Biochemist: Which surface of the target does this antibody Fv cover? The target is the UPF0102 protein DAI18_08140 from Pseudomonadota.

Target sequence: MNDAGRLAEDRALVLLRAAGLKPVARNWRGGGGELDLVMTEGDTLVFVEVRARKSLSFGGAAASLSRSKRERLRRAAEAFLLTWPGPVPACRFDAVCFDGDADPAWLKQIDL

Starting Fv: VH: QITLKESGPTLVKPTQTLTLTCTVSGFSLTDSDIHWIRQPPGKALEWLGVINSRGLKFYNAAFMSRLTITKDNSKNQVVLTMNNMDPVDTATYYCAREGDDSDALEYWGQGTLVTVSS VL: DIQMTQSPSSLSASVGDRVTITCKASQDINKYLAWYQQKPGKAPKLLIYDASNRATGVPDRFSGSGYGTDFTFTISSLQPEDIATYFCQQDFTVYTTFGQGTKLEIK

Structure prediction before any mutation:
């Protein structure tokens, strides 16, 4: 992971912890994909995709997960849940997007 | 005044099940996560697991096959159950709560020594 | 599993000395490291959280620093009441782990 990606993940972590989420795993690999952050919010597992960009562009920040990326995220999350002891908790996918110097966008419950 | 206190048997025979109760006061279990930690005599602290405010549980992989944590919010009690005890499980067992400003463990019970012996 | 390695395992120092203890994580834990003091027969006491923040009521002679994998705990001027074992702990993930401890004695 390059320095810009690492910085974005660190910024996302700080944002999410301030909102009350707690980390479970970071950069988890399985199912042919990678989960940037796995967090908890109460009784829910939250899989967080972190996106970093250097410039603001229309459509580039919030909507840019390709179909193949969404499929890899879904498979990675399924692989993670196979390691889960006991009943599988409620789950969701979120994204945290950094576009240049703009405030980050935290997108809850993204469609995969 | 926030307090935690461990209670239960101090002597357990090998193969028996240990049950310890952490009784809390000064806060609600619906607002806090409760951890169990143990310390064999003269050795390092070993984290066992946590039950969060909403009841979600995380266990140390080394113990998860024989470890259960439950809670009763109305009784202010968190219960540790550990099956198939062995003399190497002899330790002081603590329950602890995270602080208000961090996930670090600010509030600890006094601990209870559990000896596993024939 | 994130391993926490402390150095040294034990240490003797004189009253007034500067004492330094280090803790190394097997992977990046950001700032999420705590330091505890444990006196014989007592539960651990939180001294430092988030690498550098003193817990409430902790004297100024205790300080911490570090980020990522390498962390340092310092007592600027050792006092007799500081005889204890000191532990680091990562709380980066819900699967927290402790260092093996450093036993501090007065010589």
């Amino acid at each position: 992971m390059n320095d810009a990606g690492r910085l974005a993940e660190d910024r996302a972590l700080v944002l999410l912890r301030a909102a009350g989420l707690k980390p479970v795993a970071r950069n988890w690999r399985g199912g042919g994909g990678e989960l940037d952050l796995v967090m908890t919010e109460g009784d829910t597992l939250v899989f967080v995709e972190v996106r970093a960009r250097k410039s603001l562009s229309f459509g580039g920040a919030a909507a840019s997960l390709s179909r193949s990326k969404r499929e890899r995220l879904r498979r990675a999350a399924e692989a993670f849940l196979l390691t889960w002891p006991g009943p599988v908790p409620a789950c969701r996918f979120d994204a945290v997007c950094f576009d240049g110097d703009a405030d980050p966008a935290w997108l809850k419950q993204i469609d995969l | 005044q926030i307090t935690l206190k461990e209670s239960g048997p101090t002597l357990v025979k090998p193969t028996q099940t240990l049950t310890l109760t952490c009784t809390v006061s000064g806060f609600s279990l619906t607002d806090s996560d409760i951890h169990w930690i143990r310390q064999p005599p003269g050795k390092a602290l070993e984290w066992l697991g946590v039950i969060n405010s909403r009841g979600l549980k995380f266990y140390n992989a080394a113990f998860m096959s024989r470890l259960t944590i439950t809670k009763d919010n109305s009784k202010n009690q968190v219960v540790l159950t550990m099956n198939n005890m062995d003399p190497v499980d002899t330790a002081t067992y603590y329950c602890a709560r995270e602080g208000d400003d961090s996930d670090a463990l600010e509030y600890w019970g006094q601990g209870t020594l559990v000896t596993v012996s024939s | 599993d994130i391993q926490m390695t402390q150095s040294p395992s034990s240490l003797s120092a004189s009253v007034g000395d500067r004492v330094t203890i280090t803790c190394k994580a097997s992977q990046d834990i950001n700032k999420y490291l705590a330091w505890y003091q444990q006196k014989p027969g007592k539960a651990p006491k939180l001294l430092i959280y988030d690498a550098s923040n003193r817990a409430t009521g902790v004297p100024d002679r205790f300080s911490g620093s570090g980020y990522g994998t390498d962390f340092t705990f310092t007592i600027s001027s050792l006092q007799p009441e500081d005889i204890a074992t000191y532990f680091c702990q990562q709380d980066f993930t819900v699967y927290t782990t402790f260092g093996q401890g450093t036993k501090l004695e007065i010589k």

Structural biologist: It covers one side of a helix, the adjoining strands and nearby loops. Every structure and binding effect we discuss is a computed prediction rather than an experimental measurement. Numbering runs sequentially along each chain, without an antibody scheme. The target presents positive R17 and K22, nonpolar L13, P23, V24 and W84, and an acidic loop at D43.

Biochemist: What happens with light-chain Y32Q + Y95S?

Structural biologist: Predicted affinity decreases sharply. In the parent sequence, light-chain Y32 rests against target R17, and light-chain Y95 against target V24. The mutant cannot be placed reliably on the target. Losing aromatic surface is a plausible cause, but either edit could be responsible.

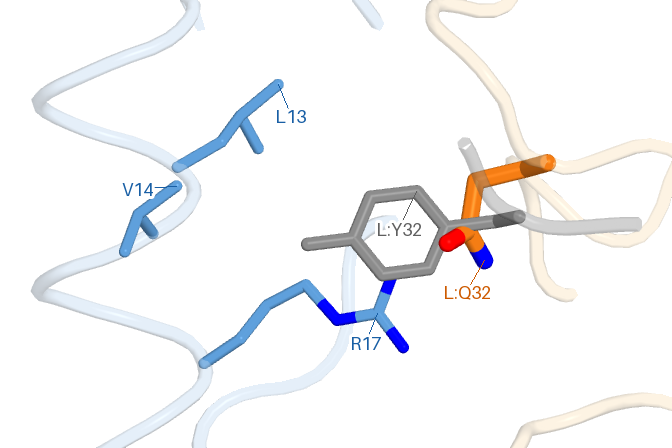
Light-chain Y32Q near target L13, V14 and R17, with the old side chain gray, the new one orange and target residues blue. These views use one predicted model apiece and draw its polar contacts as dashes; the text goes by what most predictions agree on, which may be fewer bonds.

Biochemist: And heavy-chain D33W + D103Y?

Structural biologist: That mutant is a poorer predicted binder. Heavy-chain D33 only grazes target K22, whereas tryptophan lies against K22 and T40. Tyrosine at 103 contacts target R17 and K22 and hydrogen-bonds to the L21 backbone, but the aspartate's salt bridges to both basic residues disappear. The added packing apparently cannot replace the charge pairing.

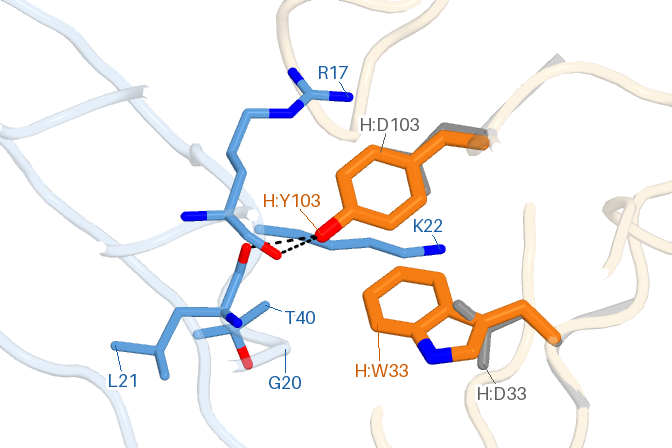
Heavy-chain D33W + D103Y beside target R17, L21, K22 and T40.

Biochemist: How about light-chain Y32F + V94I?

Structural biologist: Predicted affinity is essentially unchanged, so the parent sequence stays. Phenylalanine still meets target R17, suggesting the hydroxyl is dispensable. Isoleucine keeps the backbone hydrogen bond with target P23 and the contact with V24, but leaves K22. Heavy-chain L56 also loses touch with target W84.

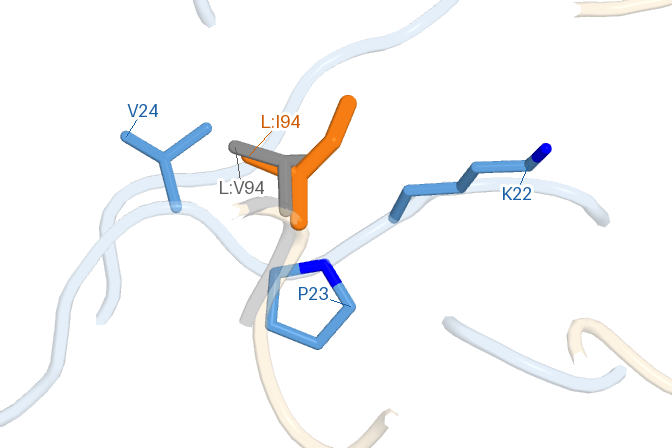
Light-chain V94I beside target K22, P23 and V24.

Biochemist: What does heavy-chain F58S + light-chain N30H do?

Structural biologist: It is computed to be strongly unfavorable. Heavy-chain F58 spans target V24, T40 and W84, while light-chain N30 has no consistent partner. The mutant has no dependable bound structure, but I suspect serine is too small and polar for that largely hydrophobic patch.

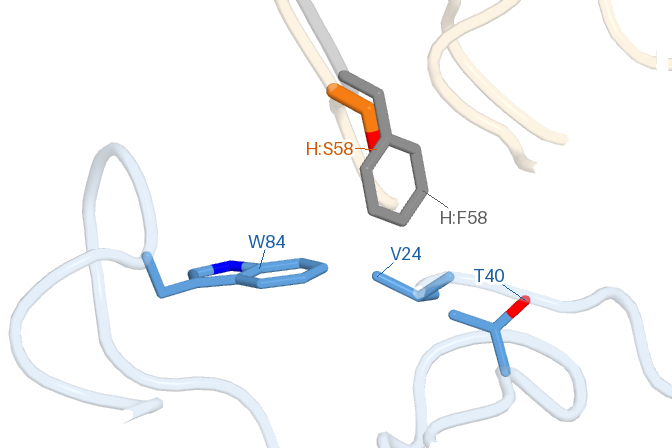
Heavy-chain F58S with target V24, T40 and W84.

Biochemist: What about heavy-chain L56V + F58Y?

Structural biologist: This is a much poorer predicted binder. Heavy-chain L56 normally reaches target D43, W84 and P89, next to the phenylalanine's patch. Valine shortens that reach, and tyrosine adds a hydroxyl that may be costly to bury. Both ideas are inferences, since the mutant's placement is uncertain.

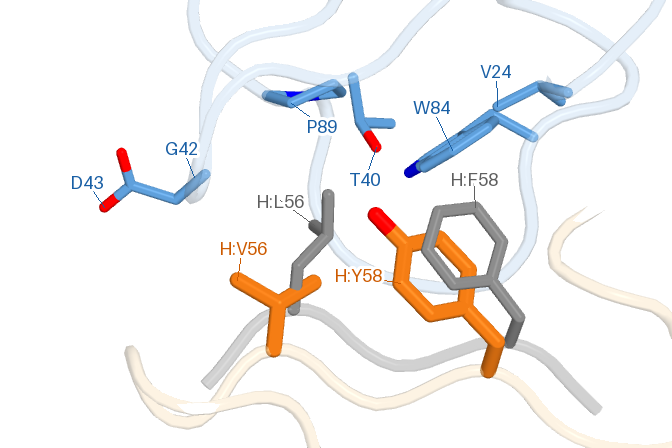
Heavy-chain L56V + F58Y among target V24, T40, D43, W84 and P89.

Biochemist: And light-chain F92Y + Y95A?

Structural biologist: Predicted affinity decreases greatly. In the parent sequence, light-chain F92 lies against target L13 and makes a backbone hydrogen bond to R17, while light-chain Y95 covers target V24. No reliable complex emerges. Tyrosine preserves a ring and alanine removes one, so Y95A seems the likelier cause.

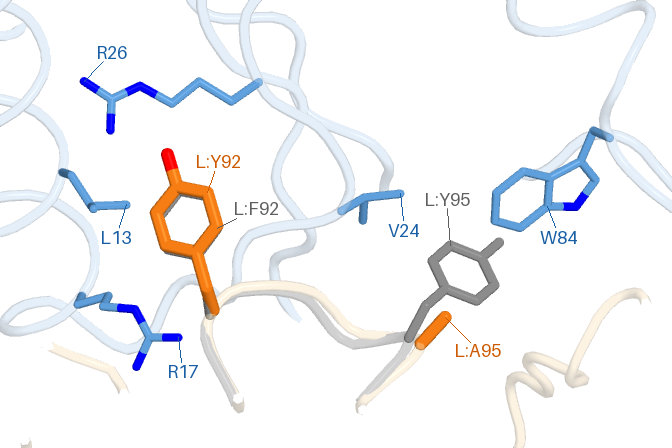
Light-chain F92Y + Y95A, overlaid on the parent pose, near target L13, R17, V24 and R26.

Biochemist: How does heavy-chain R54N + light-chain D28T fare?

Structural biologist: It is a far poorer predicted binder. Heavy-chain R54 lies along target G42 and D43 and forms a salt bridge with D43; light-chain D28 has no stable contact. The new geometry is unresolved, but a short, neutral asparagine may suit that acidic loop badly.

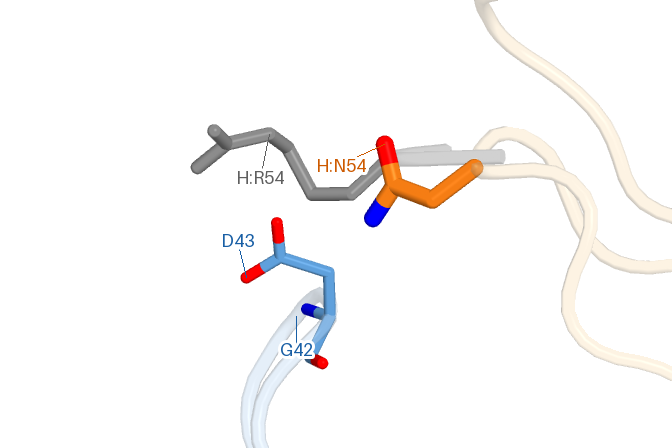
Heavy-chain R54N beside target G42 and D43.

Biochemist: What of heavy-chain E98T + light-chain F92H?

Structural biologist: The pair is computed to be very unfavorable. Threonine removes the charge that pairs with target K22, and histidine puts a more polar ring where phenylalanine meets target L13. Either could hurt, and there is no trustworthy arrangement to inspect.

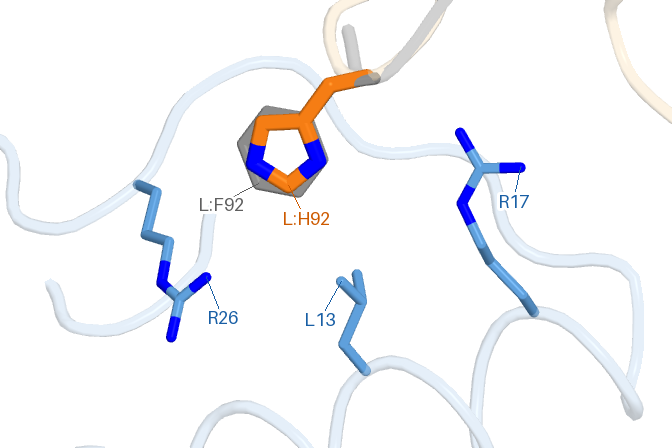
Light-chain F92H, overlaid on the parent pose, near target L13, R17 and R26.

Biochemist: And heavy-chain F58Y + light-chain D91M?

Structural biologist: Predicted affinity decreases steeply. The original residues supply packing against target V24, T40 and W84 and a backbone hydrogen bond to R17, respectively; their replacements cannot be positioned with confidence. Both mutants containing F58Y fare badly, which casts suspicion on the hydroxyl without isolating it.

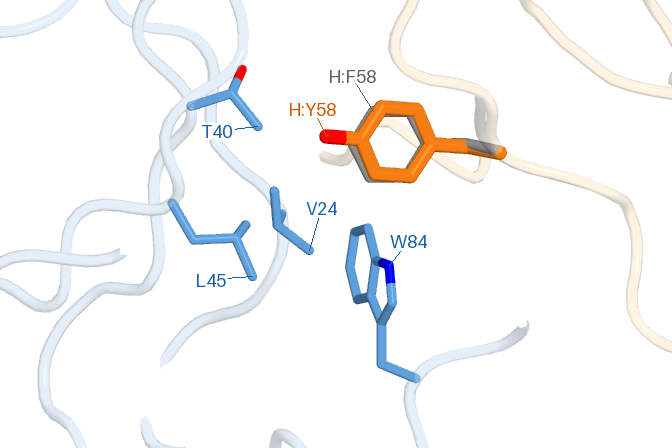
Heavy-chain F58Y, overlaid on the parent pose, among target V24, T40, L45 and W84.

Biochemist: What happens with heavy-chain R54K + light-chain F92Y?

Structural biologist: Predicted affinity increases, and this becomes the parent sequence. Tyrosine keeps the contact with target L13 and the backbone bond to R17, and adds a hydrogen bond to R26. Lysine stays against target G42 and D43 without the salt bridge, and heavy-chain F58 loses its contact with target T40. The new hydrogen bond may outweigh those losses, though neither edit is tested alone.

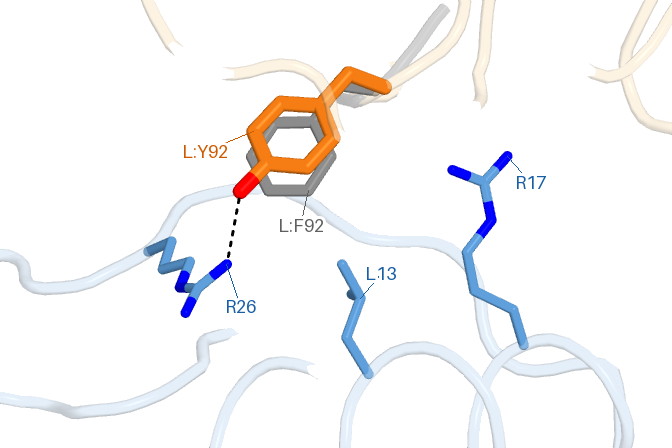
Light-chain F92Y with target L13, R17 and R26.

Biochemist: From there, what about heavy-chain S32Y + light-chain Y92D?

Structural biologist: The mutant is a much poorer predicted binder. Heavy-chain position 32 has no regular target contact either way. Aspartate retains the backbone bond to target R17 and forms a salt bridge with R26, but gives up L13. Light-chain Y67 also gains a hydrogen bond to target D10. I infer that the ring's packing is worth more than these polar gains.

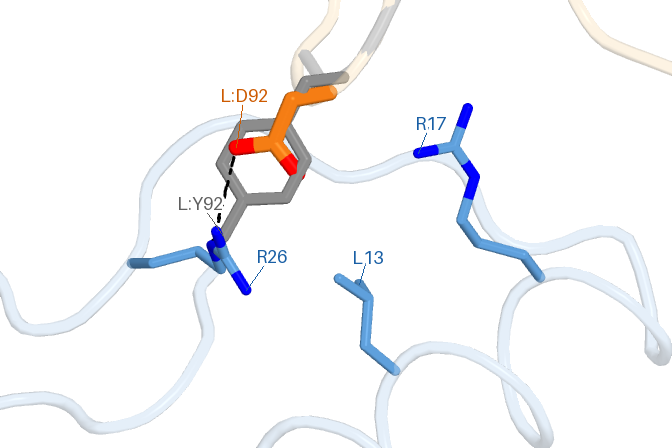
Light-chain Y92D with target L13, R17 and R26.

Biochemist: And heavy-chain L56Y + D103Y?

Structural biologist: That is computed to be highly unfavorable. Heavy-chain L56 now sits against target T40 and D43, where tyrosine may be too bulky, and D103Y removes the charge pairing with target R17 and K22. The mutant's own contacts remain uncertain.

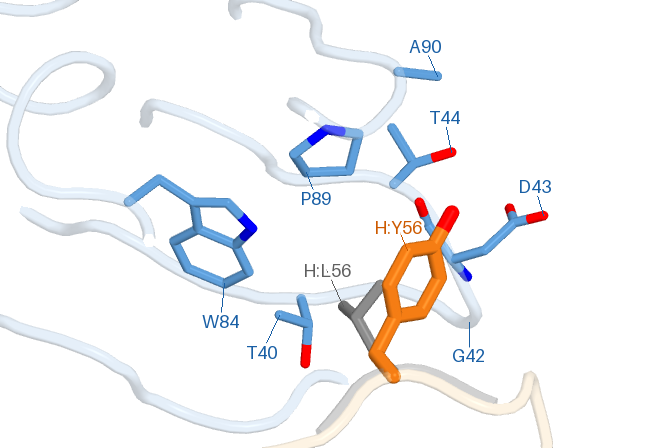
Heavy-chain L56Y, overlaid on the parent pose, near target T40, D43, W84 and P89.

Biochemist: How about heavy-chain L56Y + light-chain Y92V?

Structural biologist: There is a large decrease in predicted affinity, with no convincing bound arrangement. Valine lacks both the ring that meets target L13 and the hydroxyl for R26. Crowding by L56Y near target T40 and D43 remains possible, but each of its partner edits could explain the loss.

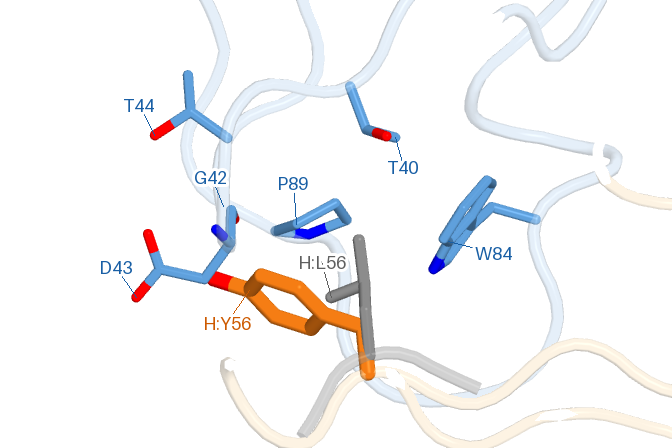
Heavy-chain L56Y, overlaid on the parent pose, beside target T40, G42, D43 and T44.

Biochemist: What does light-chain N30L + T93L do?

Structural biologist: It gives a better predicted binder and becomes the parent sequence. Light-chain N30 only brushes target D10 and V14, whereas leucine settles against D10. At 93, the contact moves from target V24 to P23. Light-chain Y32 also gains contact with target V14, and light-chain V94 with target K22. A snugger overall fit may be the reason, though the edits' shares cannot be separated.

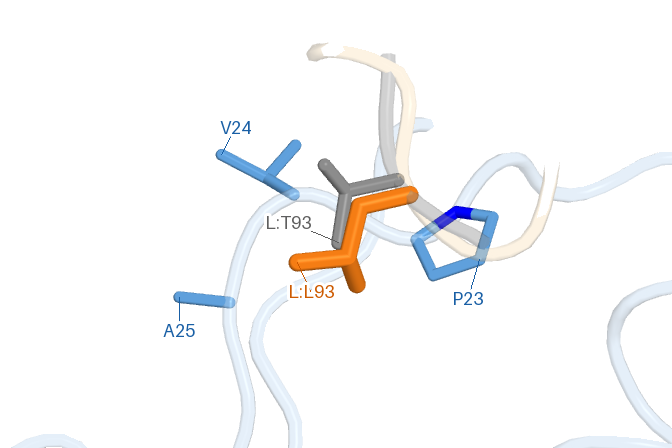
Light-chain T93L beside target P23, V24 and A25.

Biochemist: And heavy-chain D33L + light-chain V94A?

Structural biologist: Predicted affinity decreases markedly. In this parent sequence, heavy-chain D33 forms a salt bridge with target K22, which leucine can only lean against. Alanine preserves the backbone bond with target P23 but no longer reaches K22 or V24. Lost charge pairing and lost packing may both contribute.

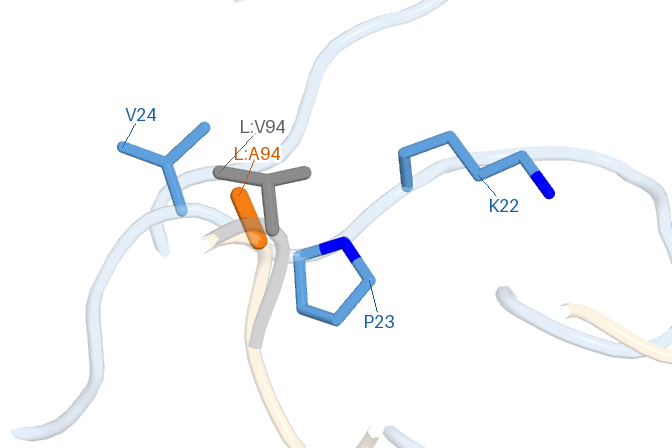
Light-chain V94A beside target K22, P23 and V24.

Biochemist: What about heavy-chain F58W + light-chain Y92R?

Structural biologist: It is a far poorer predicted binder, and its position on the target is unclear. Tryptophan may overfill the space by target V24, T40 and W84. Arginine would replace the ring on target L13 with a positive charge near R17 and R26, inviting repulsion.

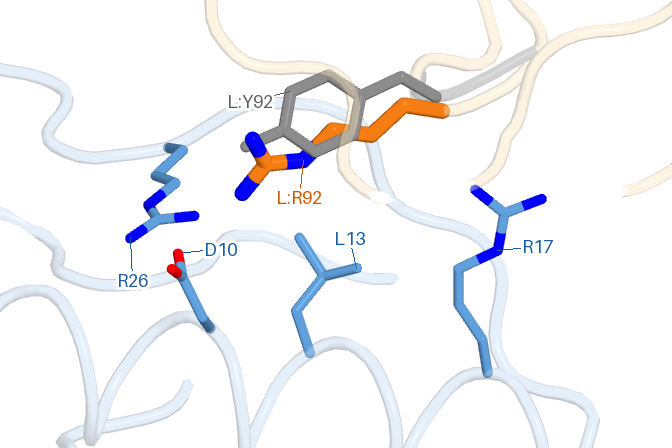
Light-chain Y92R, overlaid on the parent pose, near target D10, L13, R17 and R26.

Biochemist: And heavy-chain D103F + light-chain Y92D?

Structural biologist: This combination is computed to be strongly unfavorable. Phenylalanine touches target R17 and K22 but cannot form their salt bridges, and aspartate again trades target L13 for a salt bridge with R26. Light-chain D28 gains a backbone hydrogen bond to target R26, yet light-chain Y32 loses target L13 and V14, and light-chain V94 loses target K22. Swapping the places of an acid and a ring seems to suit neither site.

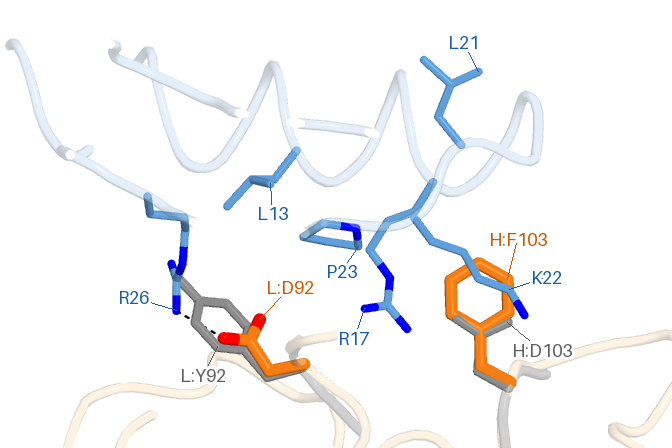
Heavy-chain D103F + light-chain Y92D among target L13, R17, K22 and R26.

Biochemist: Which sequence is best overall?

Structural biologist: The one carrying heavy-chain R54K and light-chain N30L + F92Y + T93L. It is a much better predicted binder than the start, with a confidently modelled interface.

Final Fv: VH: QITLKESGPTLVKPTQTLTLTCTVSGFSLTDSDIHWIRQPPGKALEWLGVINSKGLKFYNAAFMSRLTITKDNSKNQVVLTMNNMDPVDTATYYCAREGDDSDALEYWGQGTLVTVSS VL: DIQMTQSPSSLSASVGDRVTITCKASQDILKYLAWYQQKPGKAPKLLIYDASNRATGVPDRFSGSGYGTDFTFTISSLQPEDIATYFCQQDYLVYTTFGQGTKLEIK

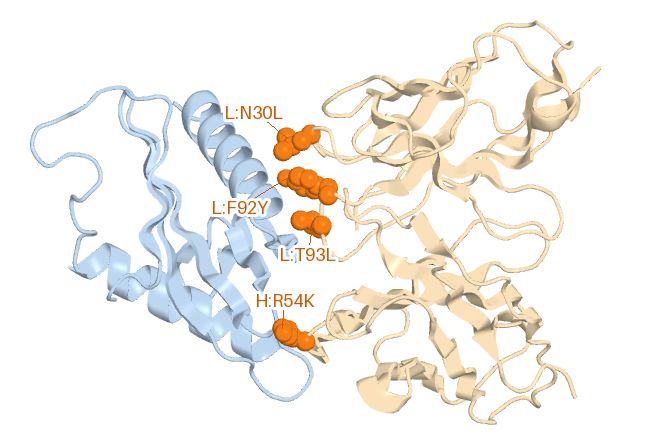
The whole final complex, with the target pale blue, the binder pale orange and side chains that differ from the start as orange spheres.

Biochemist: So what does this target want from a binder?

Structural biologist: The predictions favor acidic side chains at heavy-chain 33, 98 and 103, all pairing with target K22, and the last also with R17. They favor leucine at heavy-chain 56 and phenylalanine at 58 over the target patch around V24, T40 and W84. A long, positive residue at heavy-chain 54 appears to suit the target's D43 loop, even without a salt bridge.

On the light chain, they favor tyrosine at 92, which serves both target L13 and R26, and an aromatic ring at 32 against the helix. Valine or isoleucine at light-chain 94 reaches target V24 while its backbone bonds to P23, and leucines at light-chain 30 and 93 supply packing. Light-chain Y95 seems worth keeping, although it is not among the final design's steady contacts.

The predictions argue against replacing those heavy-chain acids with neutral groups, stripping away interface rings, putting a charge at light-chain 92, or resizing heavy-chain 56 and 58. Because the edits come in pairs, each single-position preference remains an inference.